Biochemist: The target is a Nif11 domain-containing protein from Pseudomonadota, possibly just one domain of it, and the binder is a nanobody.

Target sequence: MLEKALQRDAESRYFEKEIKKFGEVLMAEPALVEKLDTTPTKSAFIDMYCDLAKERGISFSKSDLLIAVQEQKQGQDWIIPKKVLRMIADRF

Starting nanobody: DVQLVESGGGLVQAGGSLRLSCAASGFKLSDYSTYWGRQAPGKGREWVSGISKYGGRTAYAKSVKGRFTISRDNAKNTLYLQMNNLKPEDTALYYCARRDREERSELYWGQGTQVTVSS

Predicted complex (target, then binder):
Amino acid sequence: MLEKALQRDAESRYFEKEIKKFGEVLMAEPALVEKLDTTPTKSAFIDMYCDLAKERGISFSKSDLLIAVQEQKQGQDWIIPKKVLRMIADRF
Amino acid sequence: DVQLVESGGGLVQAGGSLRLSCAASGFKLSDYSTYWGRQAPGKGREWVSGISKYGGRTAYAKSVKGRFTISRDNAKNTLYLQMNNLKPEDTALYYCARRDREERSELYWGQGTQVTVSS
Repeated sequence: MLEKALQRDAESRYFEKEIKKFGEVLMAEPALVEKLDTTPTKSAFIDMYCDLAKERGISFSKSDLLIAVQEQKQGQDWIIPKKVLRMIADRF
Repeated sequence: DVQLVESGGGLVQAGGSLRLSCAASGFKLSDYSTYWGRQAPGKGREWVSGISKYGGRTAYAKSVKGRFTISRDNAKNTLYLQMNNLKPEDTALYYCARRDREERSELYWGQGTQVTVSS
């Protein structure tokens, strides 16, 4: 029971590396950031965020992204560009 | 007063084309990211296309990509949706929208224009 919970916790944080990796891509590519702004809703934004990452070989789930967004609001550094933080504030 | 007024809808045969217009008043289109959405009978509202205030980049829902083109004319303060190769499943009430600056999670929607695509 405890060992399974610890394994699940470790597996649930694998996405941290992936999300931060995509954050670096977004920092380097303004065109991707501008594509994110074409989405009007939280759902469409999350879908596009994950899809753009997947195109770059970077994989994380919608729920993983939601964790990162929540922790960023609480002061955790997830390597998210300033314009993307604004888009998150507009949609969340 | 902020207004978004859609026009250009109508009845069209499958394979045909329509150009929708959204005349904006009370604000400059270039200051806002703006969008087209649609709602078919008995379904929820679906995003169709968007154009960003940041550099004017565009994107499309998968169901319309390659067939629809969003554009805007800042001098006329008008947003457009060129719809080509229309299909019966494109039948819907089409709305333009902008993000509400004051209530950021909200969108301001127009009244809509009906597009009906016959078989």

Where is the site?

Structural biologist: It covers the target's helical residues A31, E34, K35, D37 and T38, the loop residues T39 and P40, and further helical positions from A44 to D51 and R86 to R91. The structures and binding effects we discuss are predictions, not measurements. Numbering runs sequentially along each chain, without an antibody scheme.

Biochemist: What does R57I do in the nanobody's CDR2?

Structural biologist: R57 lies against the target's A31, E34 and K35, forming a salt bridge with E34. Predicted affinity increases, and this mutant becomes the reference, the design we build on and compare against. Isoleucine keeps all those neighbours without the bridge, so nonpolar contact with this helix probably matters more than charge pairing.

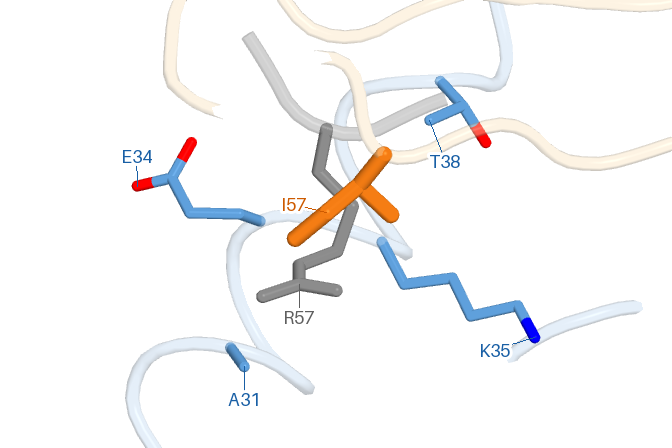
R57I beside target A31, E34, K35 and T38, with the old side chain gray, the new one orange and target residues blue. Throughout, dashed lines are the polar contacts of just the one model drawn; the text follows the consensus of the predictions, so the two can differ.

Biochemist: And S33P in CDR1?

Structural biologist: S33 hydrogen-bonds to the target's D37. With proline, predicted affinity increases, so the change is kept. Proline only grazes D37, and the contacts don't explain the gain, though its ring may steady the loop.

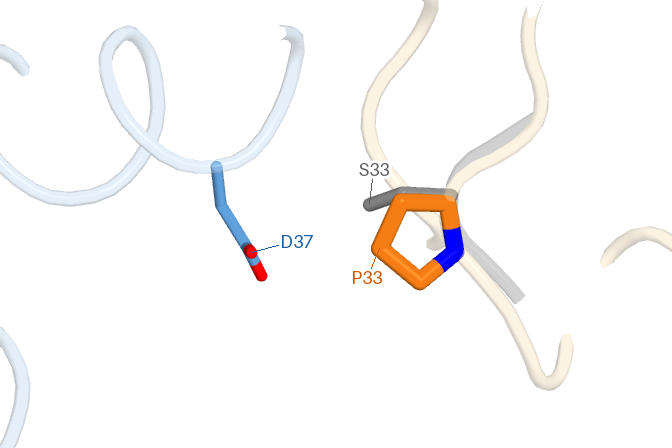
S33P beside target D37.

Biochemist: What about R104H in CDR3?

Structural biologist: R104 rests on the target's D90 and forms a salt bridge with it. Predicted affinity decreases, so arginine stays. Histidine still touches D90 and hydrogen-bonds to it, but a mostly neutral ring seems a poor substitute for a positive charge.

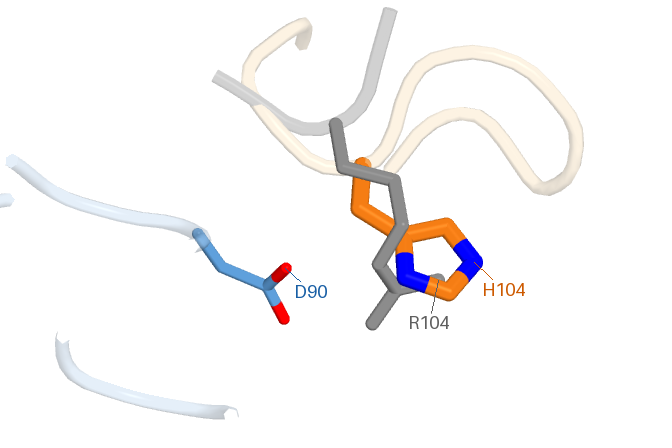
R104H beside target D90.

Biochemist: Does K28T matter?

Structural biologist: K28, in CDR1, has no stable contact with the target. Predicted affinity is essentially unchanged, and the reference stands. Threonine finds no partner either.

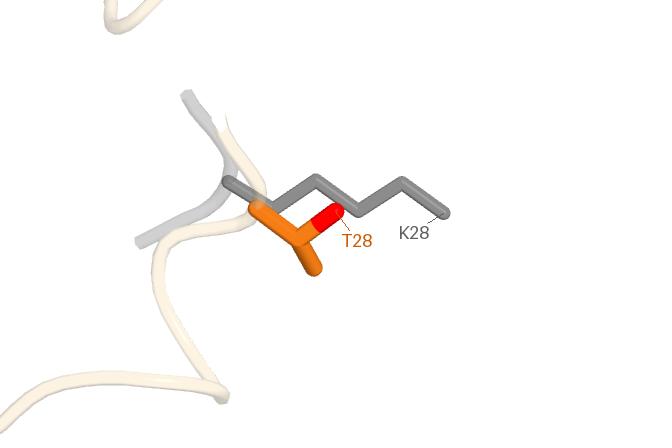
K28T, with no target residue close enough to draw.

Biochemist: How does K53A/E103N fare?

Structural biologist: Neither K53 in CDR2 nor E103 in CDR3 touches the target consistently. The pair increases predicted affinity and joins the reference. A53 brushes the target's E34 and N103 stays clear, while the binder's S52 gains contact with E34 and its A59 with T38. CDR2 may settle more closely, but I can't credit either change alone.

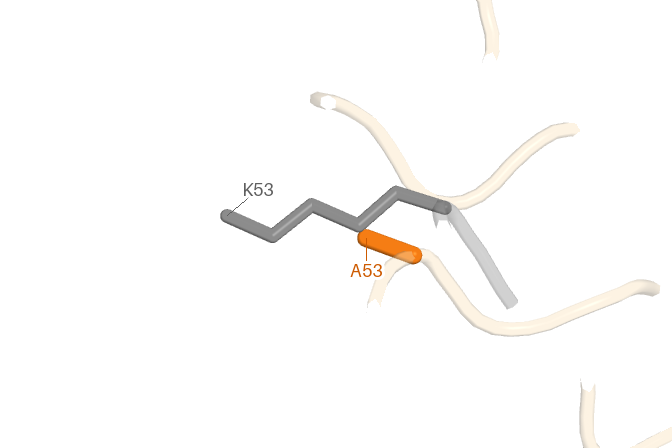
K53A, with no target residue close enough to draw.

Biochemist: What happens with G50Q?

Structural biologist: G50, in CDR2, makes only glancing contact with the target's T38. Predicted affinity decreases sharply, and glycine stays. No reliable bound arrangement emerges, so I can only infer that there is too little room for glutamine.

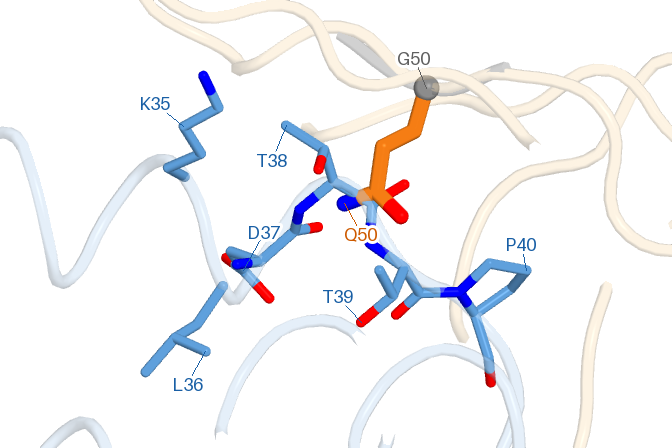
G50Q laid onto the reference pose, with target residues K35 through P40.

Biochemist: And R99D in CDR3?

Structural biologist: R99 hydrogen-bonds to the backbone of the target's P40, forms a salt bridge with D90 and lies against R91 despite their like charges. There is a large decrease in predicted affinity, so the change is dropped. The mutant can't be placed with confidence. Aspartate is probably too short to reach P40, and may repel D90.

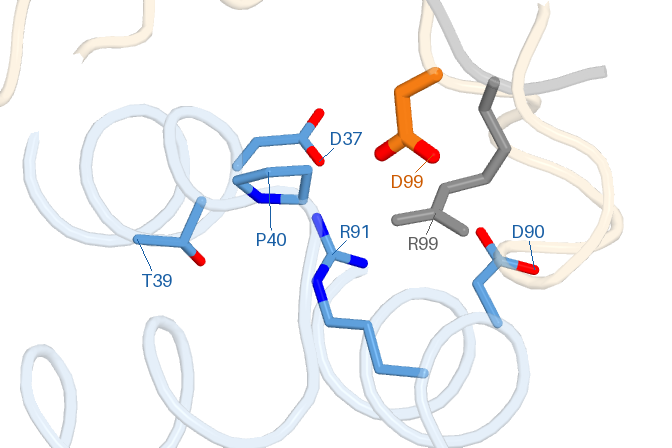
R99D laid onto the reference pose, near target P40, D90 and R91.

Biochemist: What about its neighbour, D100H?

Structural biologist: D100 has no regular partner on the target. Predicted affinity stays about level, and aspartate remains. Histidine has no partner either. The binder's framework residue W47 gains contact with target T38 and M48, while its Y35 loses a hydrogen bond to the D37 backbone, shifts that may offset each other.

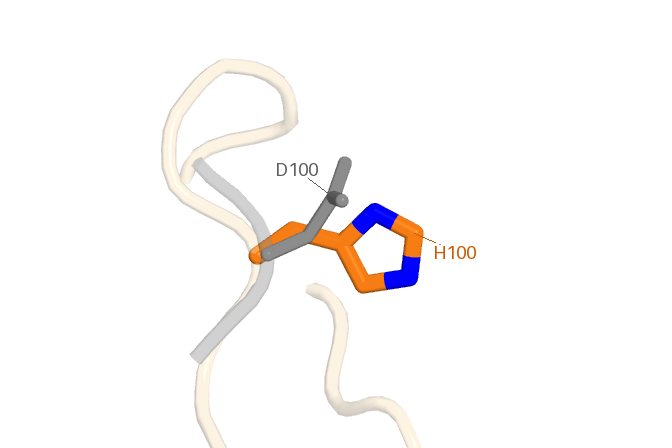
D100H, with no target residue close enough to draw.

Biochemist: What comes of A59T/R99Y?

Structural biologist: A59, in CDR2, touches the target's T38, and R99 links the P40 backbone with D90. Predicted affinity decreases steeply, and neither change is kept. Yet threonine hydrogen-bonds to T38, and tyrosine to both R91 and the P40 backbone. The salt bridge from position 99 is gone, as is the bond from binder W47 to the T38 backbone. Those losses may outweigh the new bonds, though the two changes can't be separated.

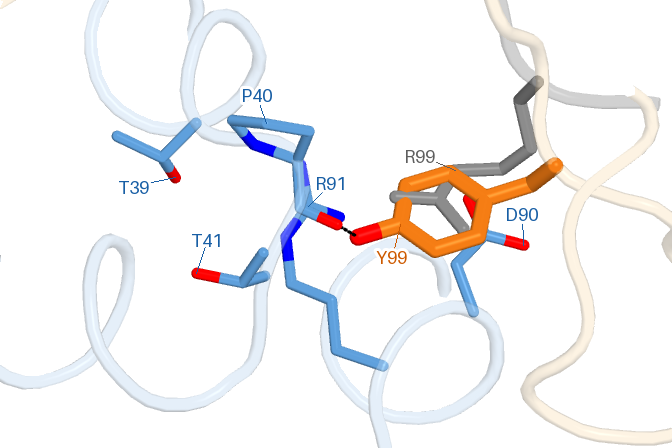
R99Y near target T39, P40, T41, D90 and R91.

Biochemist: And K28T again, on the current reference?

Structural biologist: K28 still sits away from the target. Again predicted affinity hardly moves, so lysine stays. Threonine remains out of contact, and the binder's W47 picks up target T38 and M48 without evident benefit.

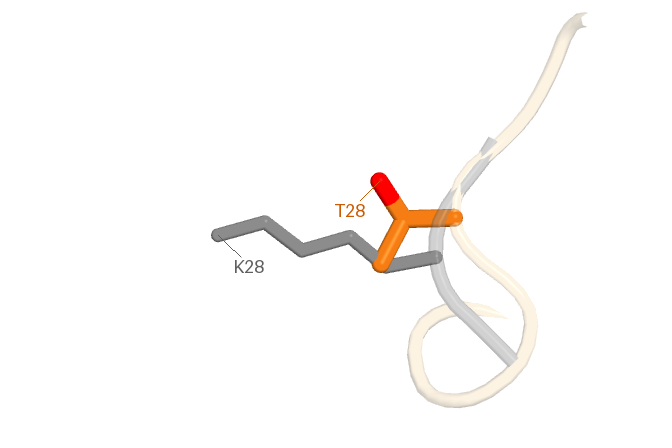
K28T, with no target residue near enough to show.

Biochemist: What does Y35R do?

Structural biologist: The binder's Y35, in CDR1, lies across the target's T38, T39 and P40 and hydrogen-bonds to the D37 backbone. Arginine greatly decreases predicted affinity and is rejected. With no trustworthy pose to inspect, I suspect that a flexible, charged chain can't replace a flat ring against this loop.

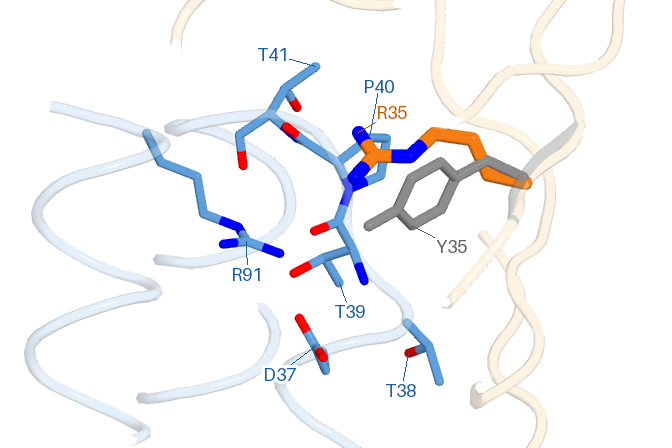
Y35R laid onto the reference pose, near target D37 through T41 and R91.

Biochemist: And Y35M, with an uncharged side chain?

Structural biologist: It replaces the same ring spanning target D37 to P40. Here too predicted affinity decreases sharply, so tyrosine stays. Methionine keeps only the P40 contact, and the binder's W47 loses its bond to the T38 backbone. Hydrophobicity alone appears insufficient: the site probably suits both tyrosine's broad ring and its hydroxyl.

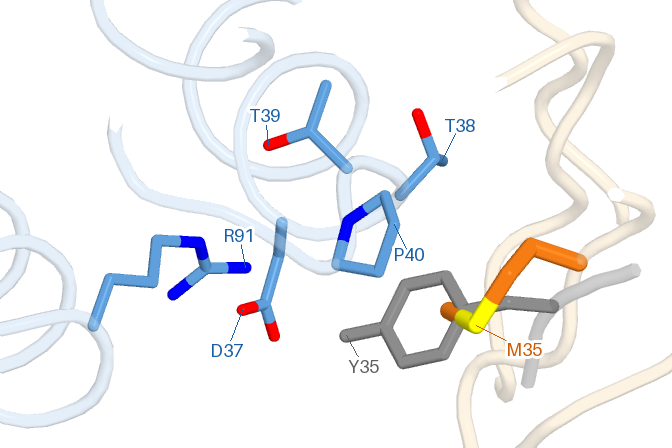
Y35M near target D37 through P40 and R91.

Biochemist: How about Y54R/R104P?

Structural biologist: Y54, in CDR2, leans on the target's E34, while R104 pairs with D90 close to the positive R86. Together they decrease predicted affinity, and the reference holds. R54 scarcely reaches E34 despite the opposite charge, and P104 touches D90 without a salt bridge. That echoes R104H, but either change could contribute.

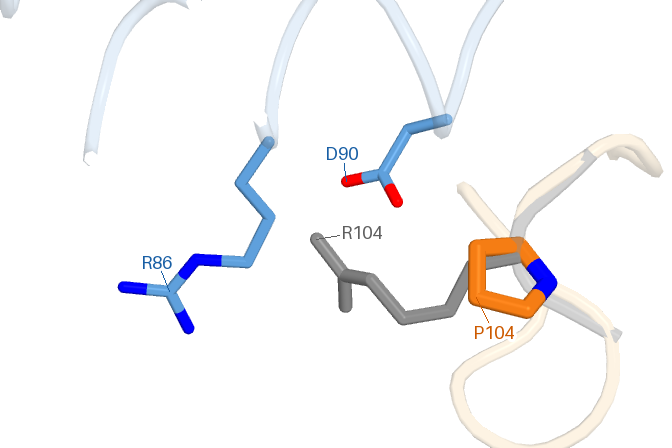
R104P beside target R86 and D90.

Biochemist: What happens with S52F?

Structural biologist: S52 sits in CDR2 against the target's E34. The decrease in predicted affinity is large, and serine is retained. Phenylalanine reaches E34 and D37, but the binder's P33 loses D37 and its Y54 loses E34. The ring may wedge its neighbours off the helix.

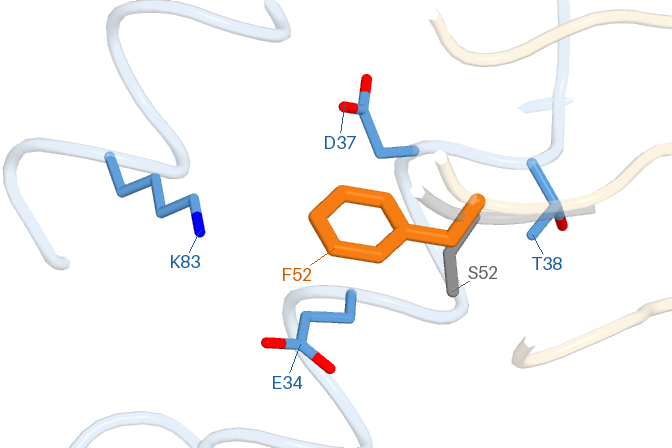
S52F near target E34, D37, T38 and K83.

Biochemist: And S52K/S105L?

Structural biologist: S52 has that E34 contact, and S105, in CDR3, just skims the target's D90. Predicted affinity decreases greatly, so both changes are discarded. The binding geometry is too uncertain to read. Crowding at position 52 would fit the phenylalanine result, although leucine may share the blame.

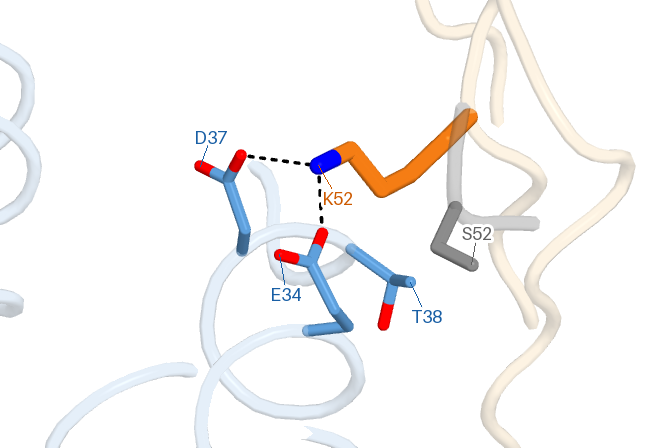
S52K laid onto the reference pose, near target E34, D37 and T38.

Biochemist: What does R104Y give?

Structural biologist: R104 forms its salt bridge with target D90, near R86. Tyrosine decreases predicted affinity and isn't adopted. It still touches D90, while the binder's Y35 loses its bond to the D37 backbone. Histidine, proline and tyrosine all keep contact with D90, which suggests that the missing ingredient is charge.

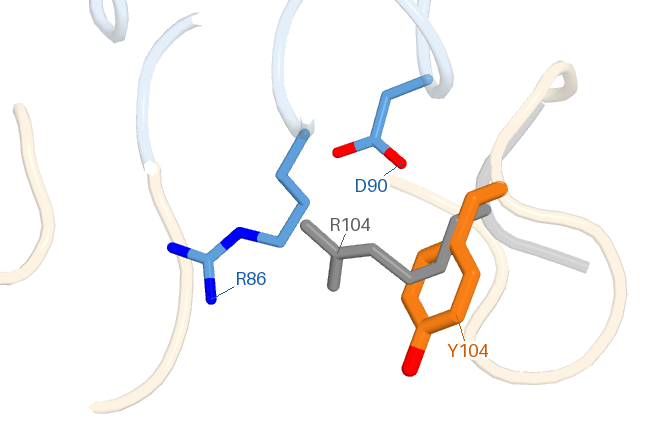
R104Y beside target R86 and D90.

Biochemist: How does I57F compare?

Structural biologist: I57 covers the target's A31, E34 and K35. Predicted affinity is about the same, so isoleucine stays. Phenylalanine covers the same patch, and the backbone of binder Y54 gains a hydrogen bond to E34, but binder W47 and L107 lose contacts along target T38 to P40. Either nonpolar side chain seems acceptable.

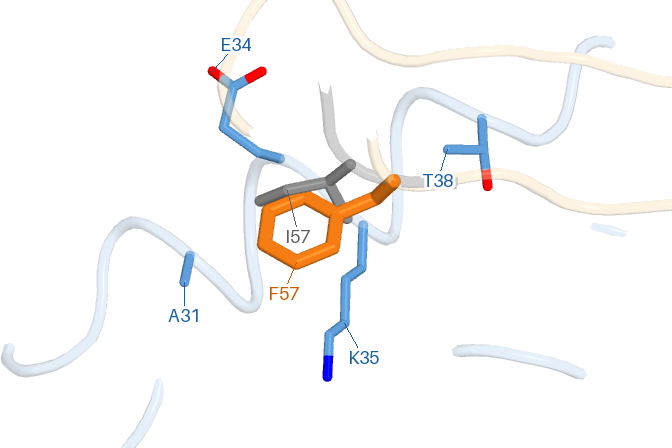
I57F beside target A31, E34, K35 and T38.

Biochemist: And R101E?

Structural biologist: R101, in CDR3, makes no lasting target contact. Predicted affinity increases, making this mutant the reference. Glutamate has no steady partner either, and binder W47 gains contact with T38, a shift that also appears in mutants with no gain. Reversing the charge might ease repulsion from the target's R86 and R91, but the contacts don't establish that.

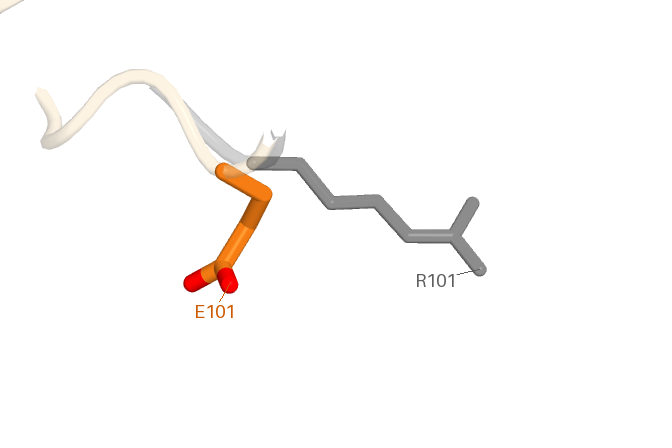
R101E, with no target residue close enough to draw.

Biochemist: Where does that leave the design?

Structural biologist: The best design carries S33P/K53A/R57I/R101E/E103N. Its predicted affinity is far above that of the starting nanobody, and its interface is modelled with confidence.

Final nanobody: DVQLVESGGGLVQAGGSLRLSCAASGFKLSDYPTYWGRQAPGKGREWVSGISAYGGITAYAKSVKGRFTISRDNAKNTLYLQMNNLKPEDTALYYCARRDEENRSELYWGQGTQVTVSS

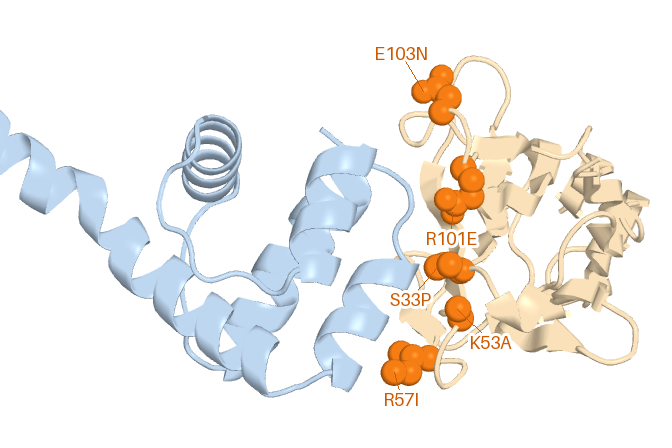
The final complex, with the target pale blue, the binder pale orange and side chains that differ from the start as orange spheres.

Biochemist: So what does this target want from a binder?

Structural biologist: The predictions favor aromatic side chains over the target's T38 to P40, with hydrogen bonds to the nearby backbone. The binder's Y35 and W47 supply both, although only Y35 is probed by mutation, and its L107 adds contact with P40. They also favor arginines at binder positions 99 and 104 to pair with the target's D90, and a nonpolar residue at 57 against A31, E34 and K35. The binder's framework K62 forms a salt bridge with target D51, whose contribution is untested.

Around that core, they favor keeping the binder's G50 and S52 small, with proline at 33, glutamate at 101 and the K53A/E103N pair, so residues with little direct contact deserve attention too. They argue against adding bulk at 50 or 52, replacing the Y35 ring, or giving up either salt bridge to D90, even when the replacement offers new hydrogen bonds.